# Designing a minibinder for the copper chaperone PCu(A)C

The target is the copper chaperone PCu(A)C from a Hyphomicrobiales bacterium.

Target sequence: MSLALVATRTPSAAETTSAPQSRIEKIAMTPSGGAEYSIGNLHITAPWMRATPKGASVASGYMTITNMGSERDRLLSIESDIATTVEVHEMSQSGEIMKMRPLEKPLEIAPGGVVELKPSGYHLMFSHLKQGVNEGDKVRITMVFEKAGKIEIELAASGIAAKGPSGAPMMQDGKM

Starting binder: QKRTIKEILAEKSDLVSNYAEIALEELYANGFPDFEVDISKLAKKAKTPEELEKVLNKFFKEILRYLKRLKRRRQ

A model of the two together, with the target as the first chain:
Amino acid sequence: MSLALVATRTPSAAETTSAPQSRIEKIAMTPSGGAEYSIGNLHITAPWMRATPKGASVASGYMTITNMGSERDRLLSIESDIATTVEVHEMSQSGEIMKMRPLEKPLEIAPGGVVELKPSGYHLMFSHLKQGVNEGDKVRITMVFEKAGKIEIELAASGIAAKGPSGAPMMQDGKM
Amino acid sequence: QKRTIKEILAEKSDLVSNYAEIALEELYANGFPDFEVDISKLAKKAKTPEELEKVLNKFFKEILRYLKRLKRRRQ
Repeated sequence: MSLALVATRTPSAAETTSAPQSRIEKIAMTPSGGAEYSIGNLHITAPWMRATPKGASVASGYMTITNMGSERDRLLSIESDIATTVEVHEMSQSGEIMKMRPLEKPLEIAPGGVVELKPSGYHLMFSHLKQGVNEGDKVRITMVFEKAGKIEIELAASGIAAKGPSGAPMMQDGKM
Repeated sequence: QKRTIKEILAEKSDLVSNYAEIALEELYANGFPDFEVDISKLAKKAKTPEELEKVLNKFFKEILRYLKRLKRRRQ
């Protein structure tokens, strides 16, 4: 009994293969140990930060922001209970010389674009920390986007030498 | 267990860059936005990642000490 009646304008060939494989895998790709957030047309993935050295009054946070919409968005502000201010900064390196500068305008996320906040690049700078950040800590931030609106997300703290959110890859070859 | 030279250098490089970033942000947060760090000088004397971490922690403590002195002098 193959009810291939795809009741559409064009009588189509019946899909003989089981459809659950592709759609189920998309659903199963929701956060599995890594946090993912959506607001409006924005998708925020891999939110993390590094543990702070003893005595530090600043910390850095990271994430990826994907704009799946057709309009530019802007990150207008960030707040957190652990710091007086949170801003976007850019770290750059020329040869062996590192230097940092703040952004003069809000971070823009182009239509269909991806913005990575990562070590040695754009990042969130937490200033005047009220407490240190230890590996395993969770830190809440509130972000306000011009188009998408206001969202609260959580950064997971990794060790001070970390290269990414867990140090161990969660991305597998596509199979769980 | 022998680690390759490339693996040791990569670990040292990541640790050096992480501490340089934190130092620059600390200086900026305390009103000194125009500093830059020569990371080749930070790694110069350390042979192992453990030695490097000690050197970098010492460097960072000196930054904090410097900032404390400037705050006492006021403005």

All structures and binding effects described here are computed predictions, and none has been measured.

1. What happens when L24Y puts an aromatic ring on the binder's first helix? The swap is predicted to be advantageous and becomes the running best. Leu24 rests against the target's Met91, Met98, Lys99 and Met100. Tyr24 gives up Met91, keeps the rest and hydrogen bonds to the Met100 backbone. Pairing a ring with a polar tip probably outweighs the contacts lost nearby at binder Glu25 and Glu26.

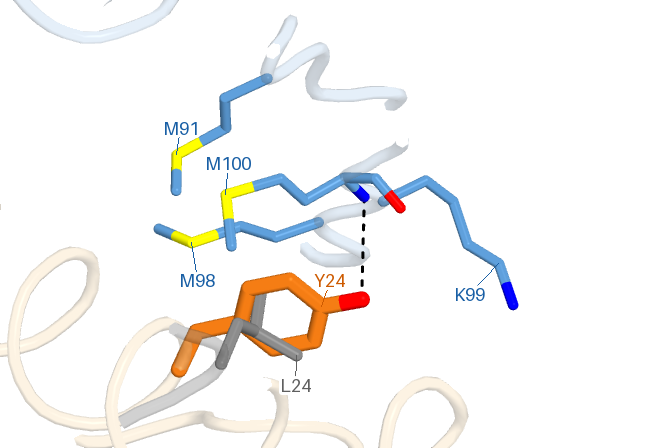
L24Y with the old side chain in gray, the new one in orange, and target Met91, Met98, Lys99 and Met100 in blue. Dashes in these pictures mark polar contacts in a single prediction; the discussion ignores those that don't recur across predictions.

2. Does E25I, a hydrophobic swap next door, suit the target's methionines? It is predicted to be tolerated, leaving the running best unchanged. Binder Glu25 hydrogen bonds to target Ser60 and lies against Met91, Met100 and Met125. Isoleucine loses Ser60 and Met125 but reaches Val58, apparently an even trade.

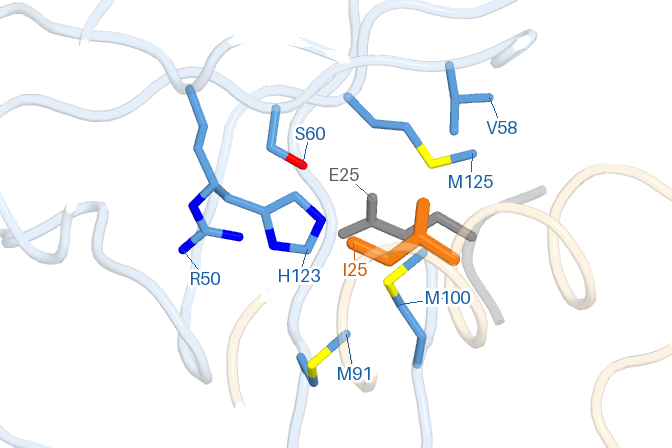
E25I among target Val58, Ser60, Met91, Met100 and Met125.

3. How does D34Y fare in the loop after the first helix? The prediction is that it is damaging, so Asp34 stays. The aspartate forms a salt bridge with target Lys99, whereas tyrosine finds no lasting partner. Binder Tyr24 also loses its backbone bond to target Met100, suggesting that the charge pair steadies this edge of the interface.

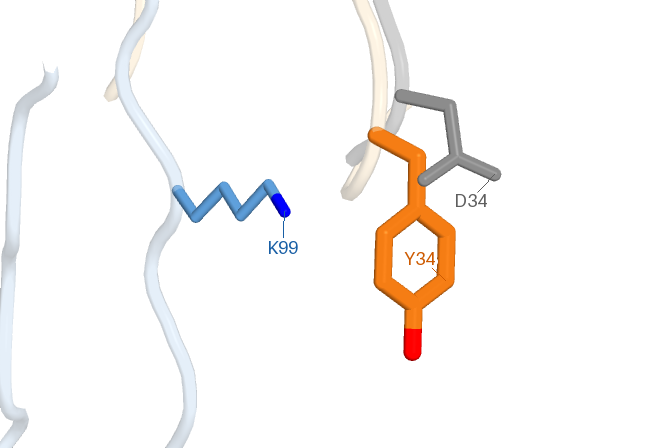
D34Y beside target Lys99.

4. What about E26S/E36K, which shortens a helix side chain and reverses a loop charge? This variant is predicted to be severely damaging and is dropped. Binder Glu26 fits against target Ala56 and Ser57, bonding to the latter's backbone and side chain, while serine merely grazes Val58. Binder Glu36 only brushes target Ile97, and lysine holds nothing. Lost reach at position 26 is the likelier cause, though neither swap is tested alone.

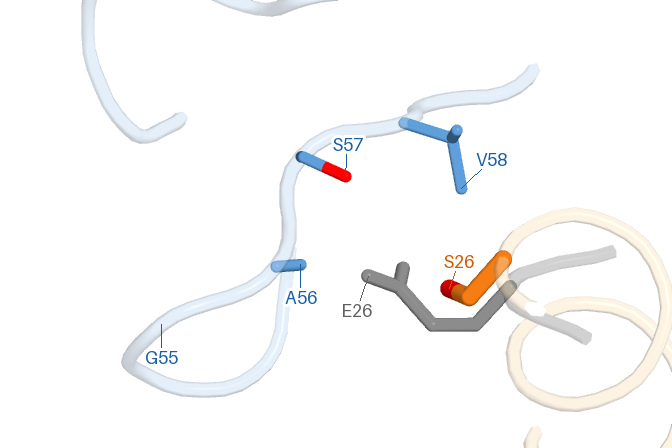
E26S beside target Gly55, Ala56, Ser57 and Val58.

5. What follows from Y28W/F59M, with a larger ring on the first helix and one less on the third? The pair is predicted to be advantageous, and both swaps enter the running best. Like Tyr28, binder Trp28 covers target His89 and Met100, but it also reaches Pro102 and hydrogen bonds to the Met100 backbone. Position 59 makes no lasting target contact either way. The broad indole is a plausible explanation, although this variant cannot divide the credit.

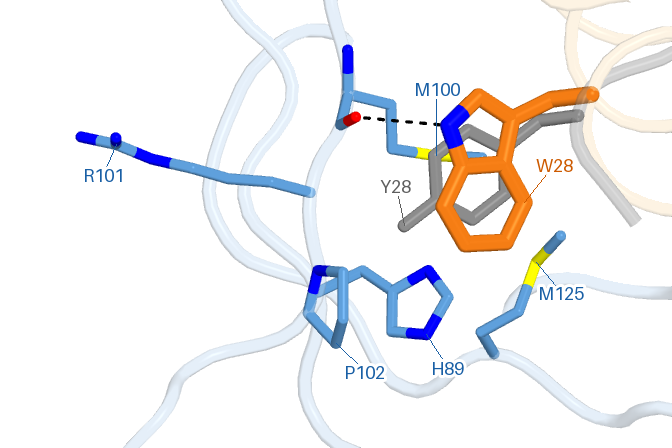
Y28W with target His89, Met100, Pro102 and Met125.

6. How does the first helix respond to the longer side chains of N18Q/A20Q? Together they are predicted to be damaging, and neither is kept. Binder Asn18 hydrogen bonds to target Lys163 and to the backbone of Ile160, Ala161 and Ala162. Gln18 retains only the Ala162 bond, while adding one to Arg50. Binder position 20 just skims target Met98 before and after, so suspicion falls on position 18.

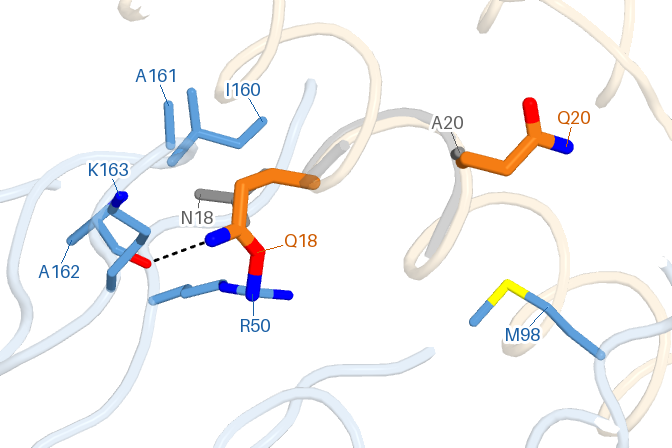
N18Q/A20Q with target Arg50, Met98 and Ile160 through Lys163.

7. What does N18Q do alone? It is predicted to be severely damaging, and Asn18 stays. Glutamine bonds to target Arg50 but loses all of asparagine's hydrogen bonds to the loop from Ile160 to Lys163. Binder Ser17 lets go of Lys163 too. The amide group is the same, so the extra methylene probably carries it out of position. The milder result in variant 6 hints that Gln20 cushions the loss.

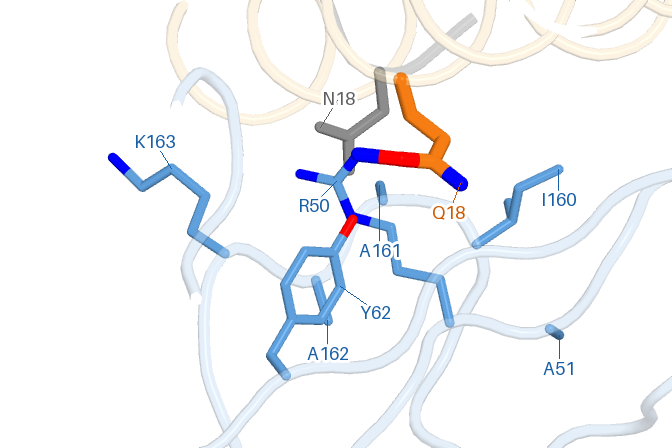
N18Q with target Arg50, Tyr62 and Ile160 through Lys163.

8. What if W28Y restores the original ring while Met59 remains? The predicted effect is severely damaging, so Trp28 is retained. Tryptophan spans target His89, Met100 and Pro102, but the tyrosine variant cannot be placed reliably on the target, leaving no new contacts to compare. This reversal supports Trp28 as the useful swap in variant 5.

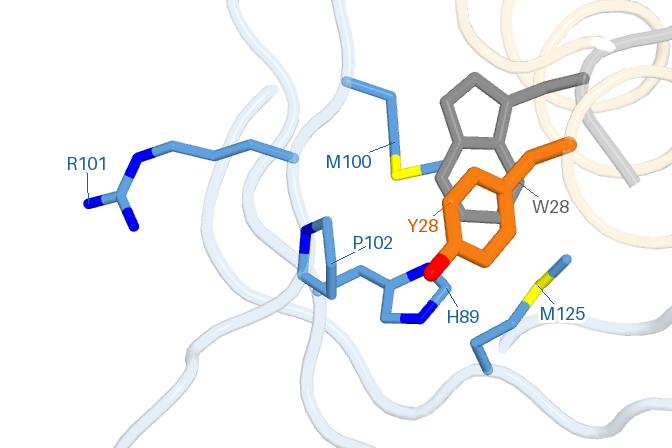
W28Y with target His89, Met100, Pro102 and Met125.

9. Does a long, flexible, uncharged side chain make a difference in E25M? The swap comes out as tolerated in the prediction, and the running best keeps Glu25. Methionine replaces the hydrogen bond to target Ser60 with simple packing, keeps Met91, Met100 and Met125, and adds His123. Together with E25I, this suggests that the site does not require a charge.

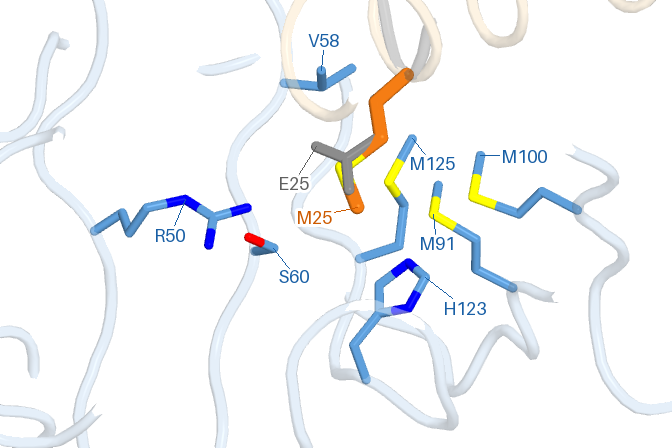
E25M among target Ser60, Met91, Met100, His123 and Met125.

10. With Trp28 present, what is the effect of going back to leucine through Y24L? It is predicted to be severely damaging, so Tyr24 remains. Leucine still meets target Met91, Met98 and Lys99, but it loses Met100, and its side chain cannot make tyrosine's bonds to the Met98 and Met100 backbone. The binder shifts, and its Ser17 and Asn18 release target Lys163. Tyrosine therefore seems to help seat the whole helix.

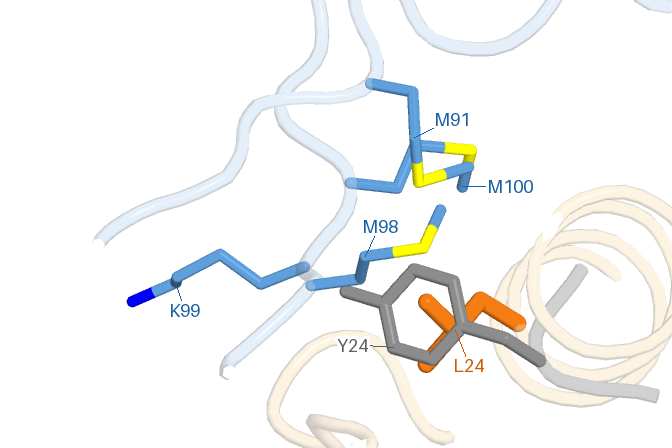
Y24L with target Met91, Met98, Lys99 and Met100.

11. What comes of R3N/N18R, which moves a positive charge from near the binder's N terminus into the interface? This variant is predicted to be severely damaging and is set aside. Position 3 has no lasting target contact in either form. Binder Arg18 keeps the backbone bond to target Ala162, loses asparagine's other hydrogen bonds and sits close to the positive Arg50. Repulsion and excess length are both plausible causes, though N18R is not tested alone.

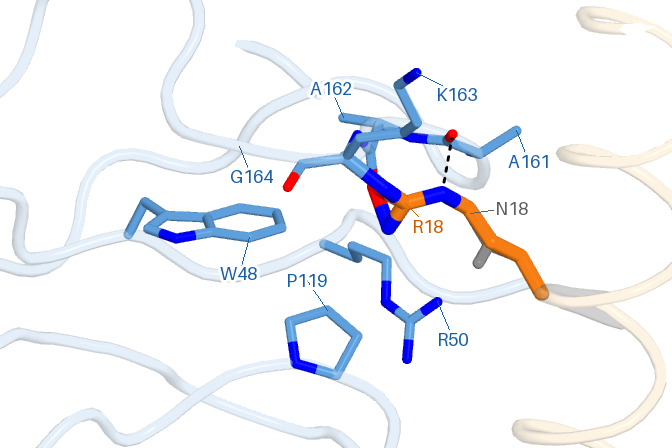
N18R with target Arg50, Ala161, Ala162 and Lys163.

12. Does removing a charge from a binder loop with K47S matter? It is predicted to be tolerated, and the running best stays as it is. Neither lysine nor serine engages the target here, which fits the neutral result.

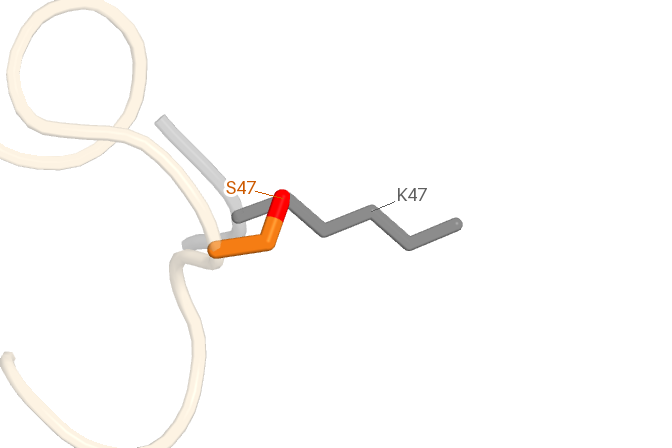
K47S, with no target residue near enough to be drawn.

13. How does A20Q/M59E fare, with polar side chains on the first and third helices? The combination is predicted to be advantageous and becomes the running best. Binder Gln20 now settles against target Met98, which alanine hardly reaches, while position 59 still has no lasting target contact. Elsewhere, binder Asn18 gains a hydrogen bond to target Arg50, and binder Glu25 and Glu26 engage target Val58. Some packing is lost, including binder Ile22 against target Ile160. Glutamine's reach may help, as variants 6 and 7 hint, but the gain belongs to the pair.

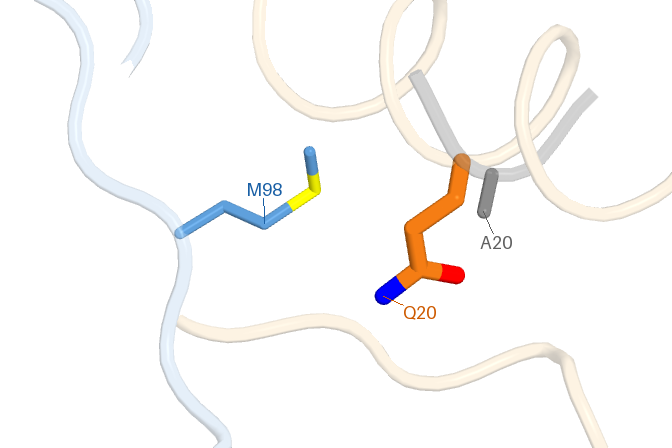
A20Q beside target Met98.

14. In this new setting, what is the result of N18Q/L56M? It is predicted to be severely damaging and is not carried forward. Binder Gln18 keeps the bond to target Arg50 and leans on Ile160, but the hydrogen bonds along Ile160 through Lys163 disappear. Position 56, on the binder's third helix, does not engage the target as either leucine or methionine.

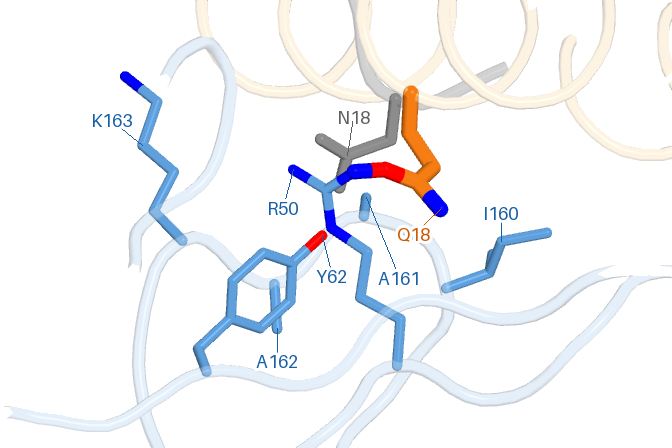
N18Q with target Arg50, Tyr62 and Ile160 through Lys163.

15. And if N18Q is made with Leu56 left in place? The prediction is again severely damaging, so the running best keeps Asn18. Glutamine touches target Arg50, Ile160 and Ala161 but hydrogen bonds only to Arg50. Binder Ser17 loses its bond to target Lys163, and a new salt bridge from binder Asp14 to that lysine evidently does not compensate. N18Q is thus enough to account for variant 14.

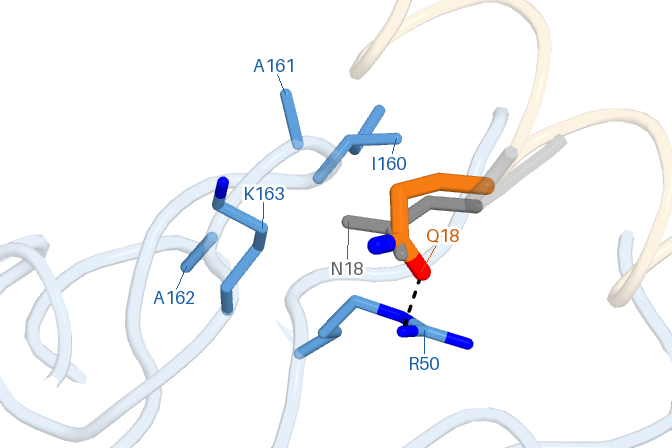
N18Q with target Arg50 and Ile160 through Lys163.

The best design overall is variant 13, which carries A20Q/L24Y/Y28W/F59E relative to the start. It is predicted to be far better than the starting binder, and its interface is modelled with confidence.

Final binder: QKRTIKEILAEKSDLVSNYQEIAYEELWANGFPDFEVDISKLAKKAKTPEELEKVLNKEFKEILRYLKRLKRRRQ

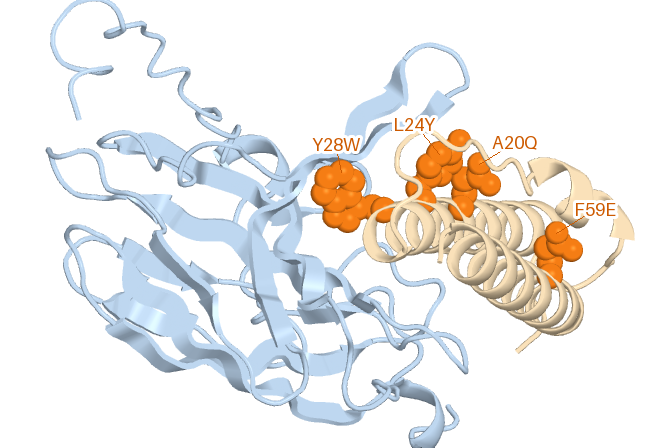
The final complex, with the target in pale blue, the binder in pale orange and the side chains of A20Q/L24Y/Y28W/F59E as orange spheres.

For this target, the predictions favor an interface carried mainly by one helix, with a short amide at binder position 18 and aromatic rings at 24 and 28. Asn18 bonds along the target loop from Ile160 to Lys163, and every variant with a longer residue there fares worse. Tyr24 lies on target Met98, while Trp28 covers target His89, Met100, Pro102 and Met125. The backbone hydrogen bonds these rings make earlier are absent from the final model, so their shape may matter as much as their polar groups.

The predictions also favor keeping binder Glu26, which reaches target Ser57 and Val58, and adding Gln20 against target Met98 along with Glu59, though this evidence comes from paired swaps. Binder Glu21 forms a salt bridge with target Arg50 but is never varied. Binder position 25 accepts glutamate, isoleucine or methionine, and position 47 accepts lysine or serine. The changes to avoid are lengthening Asn18, returning to Leu24 or Tyr28, and replacing Asp34 with tyrosine, and probably also shortening Glu26 or placing a positive charge beside target Arg50.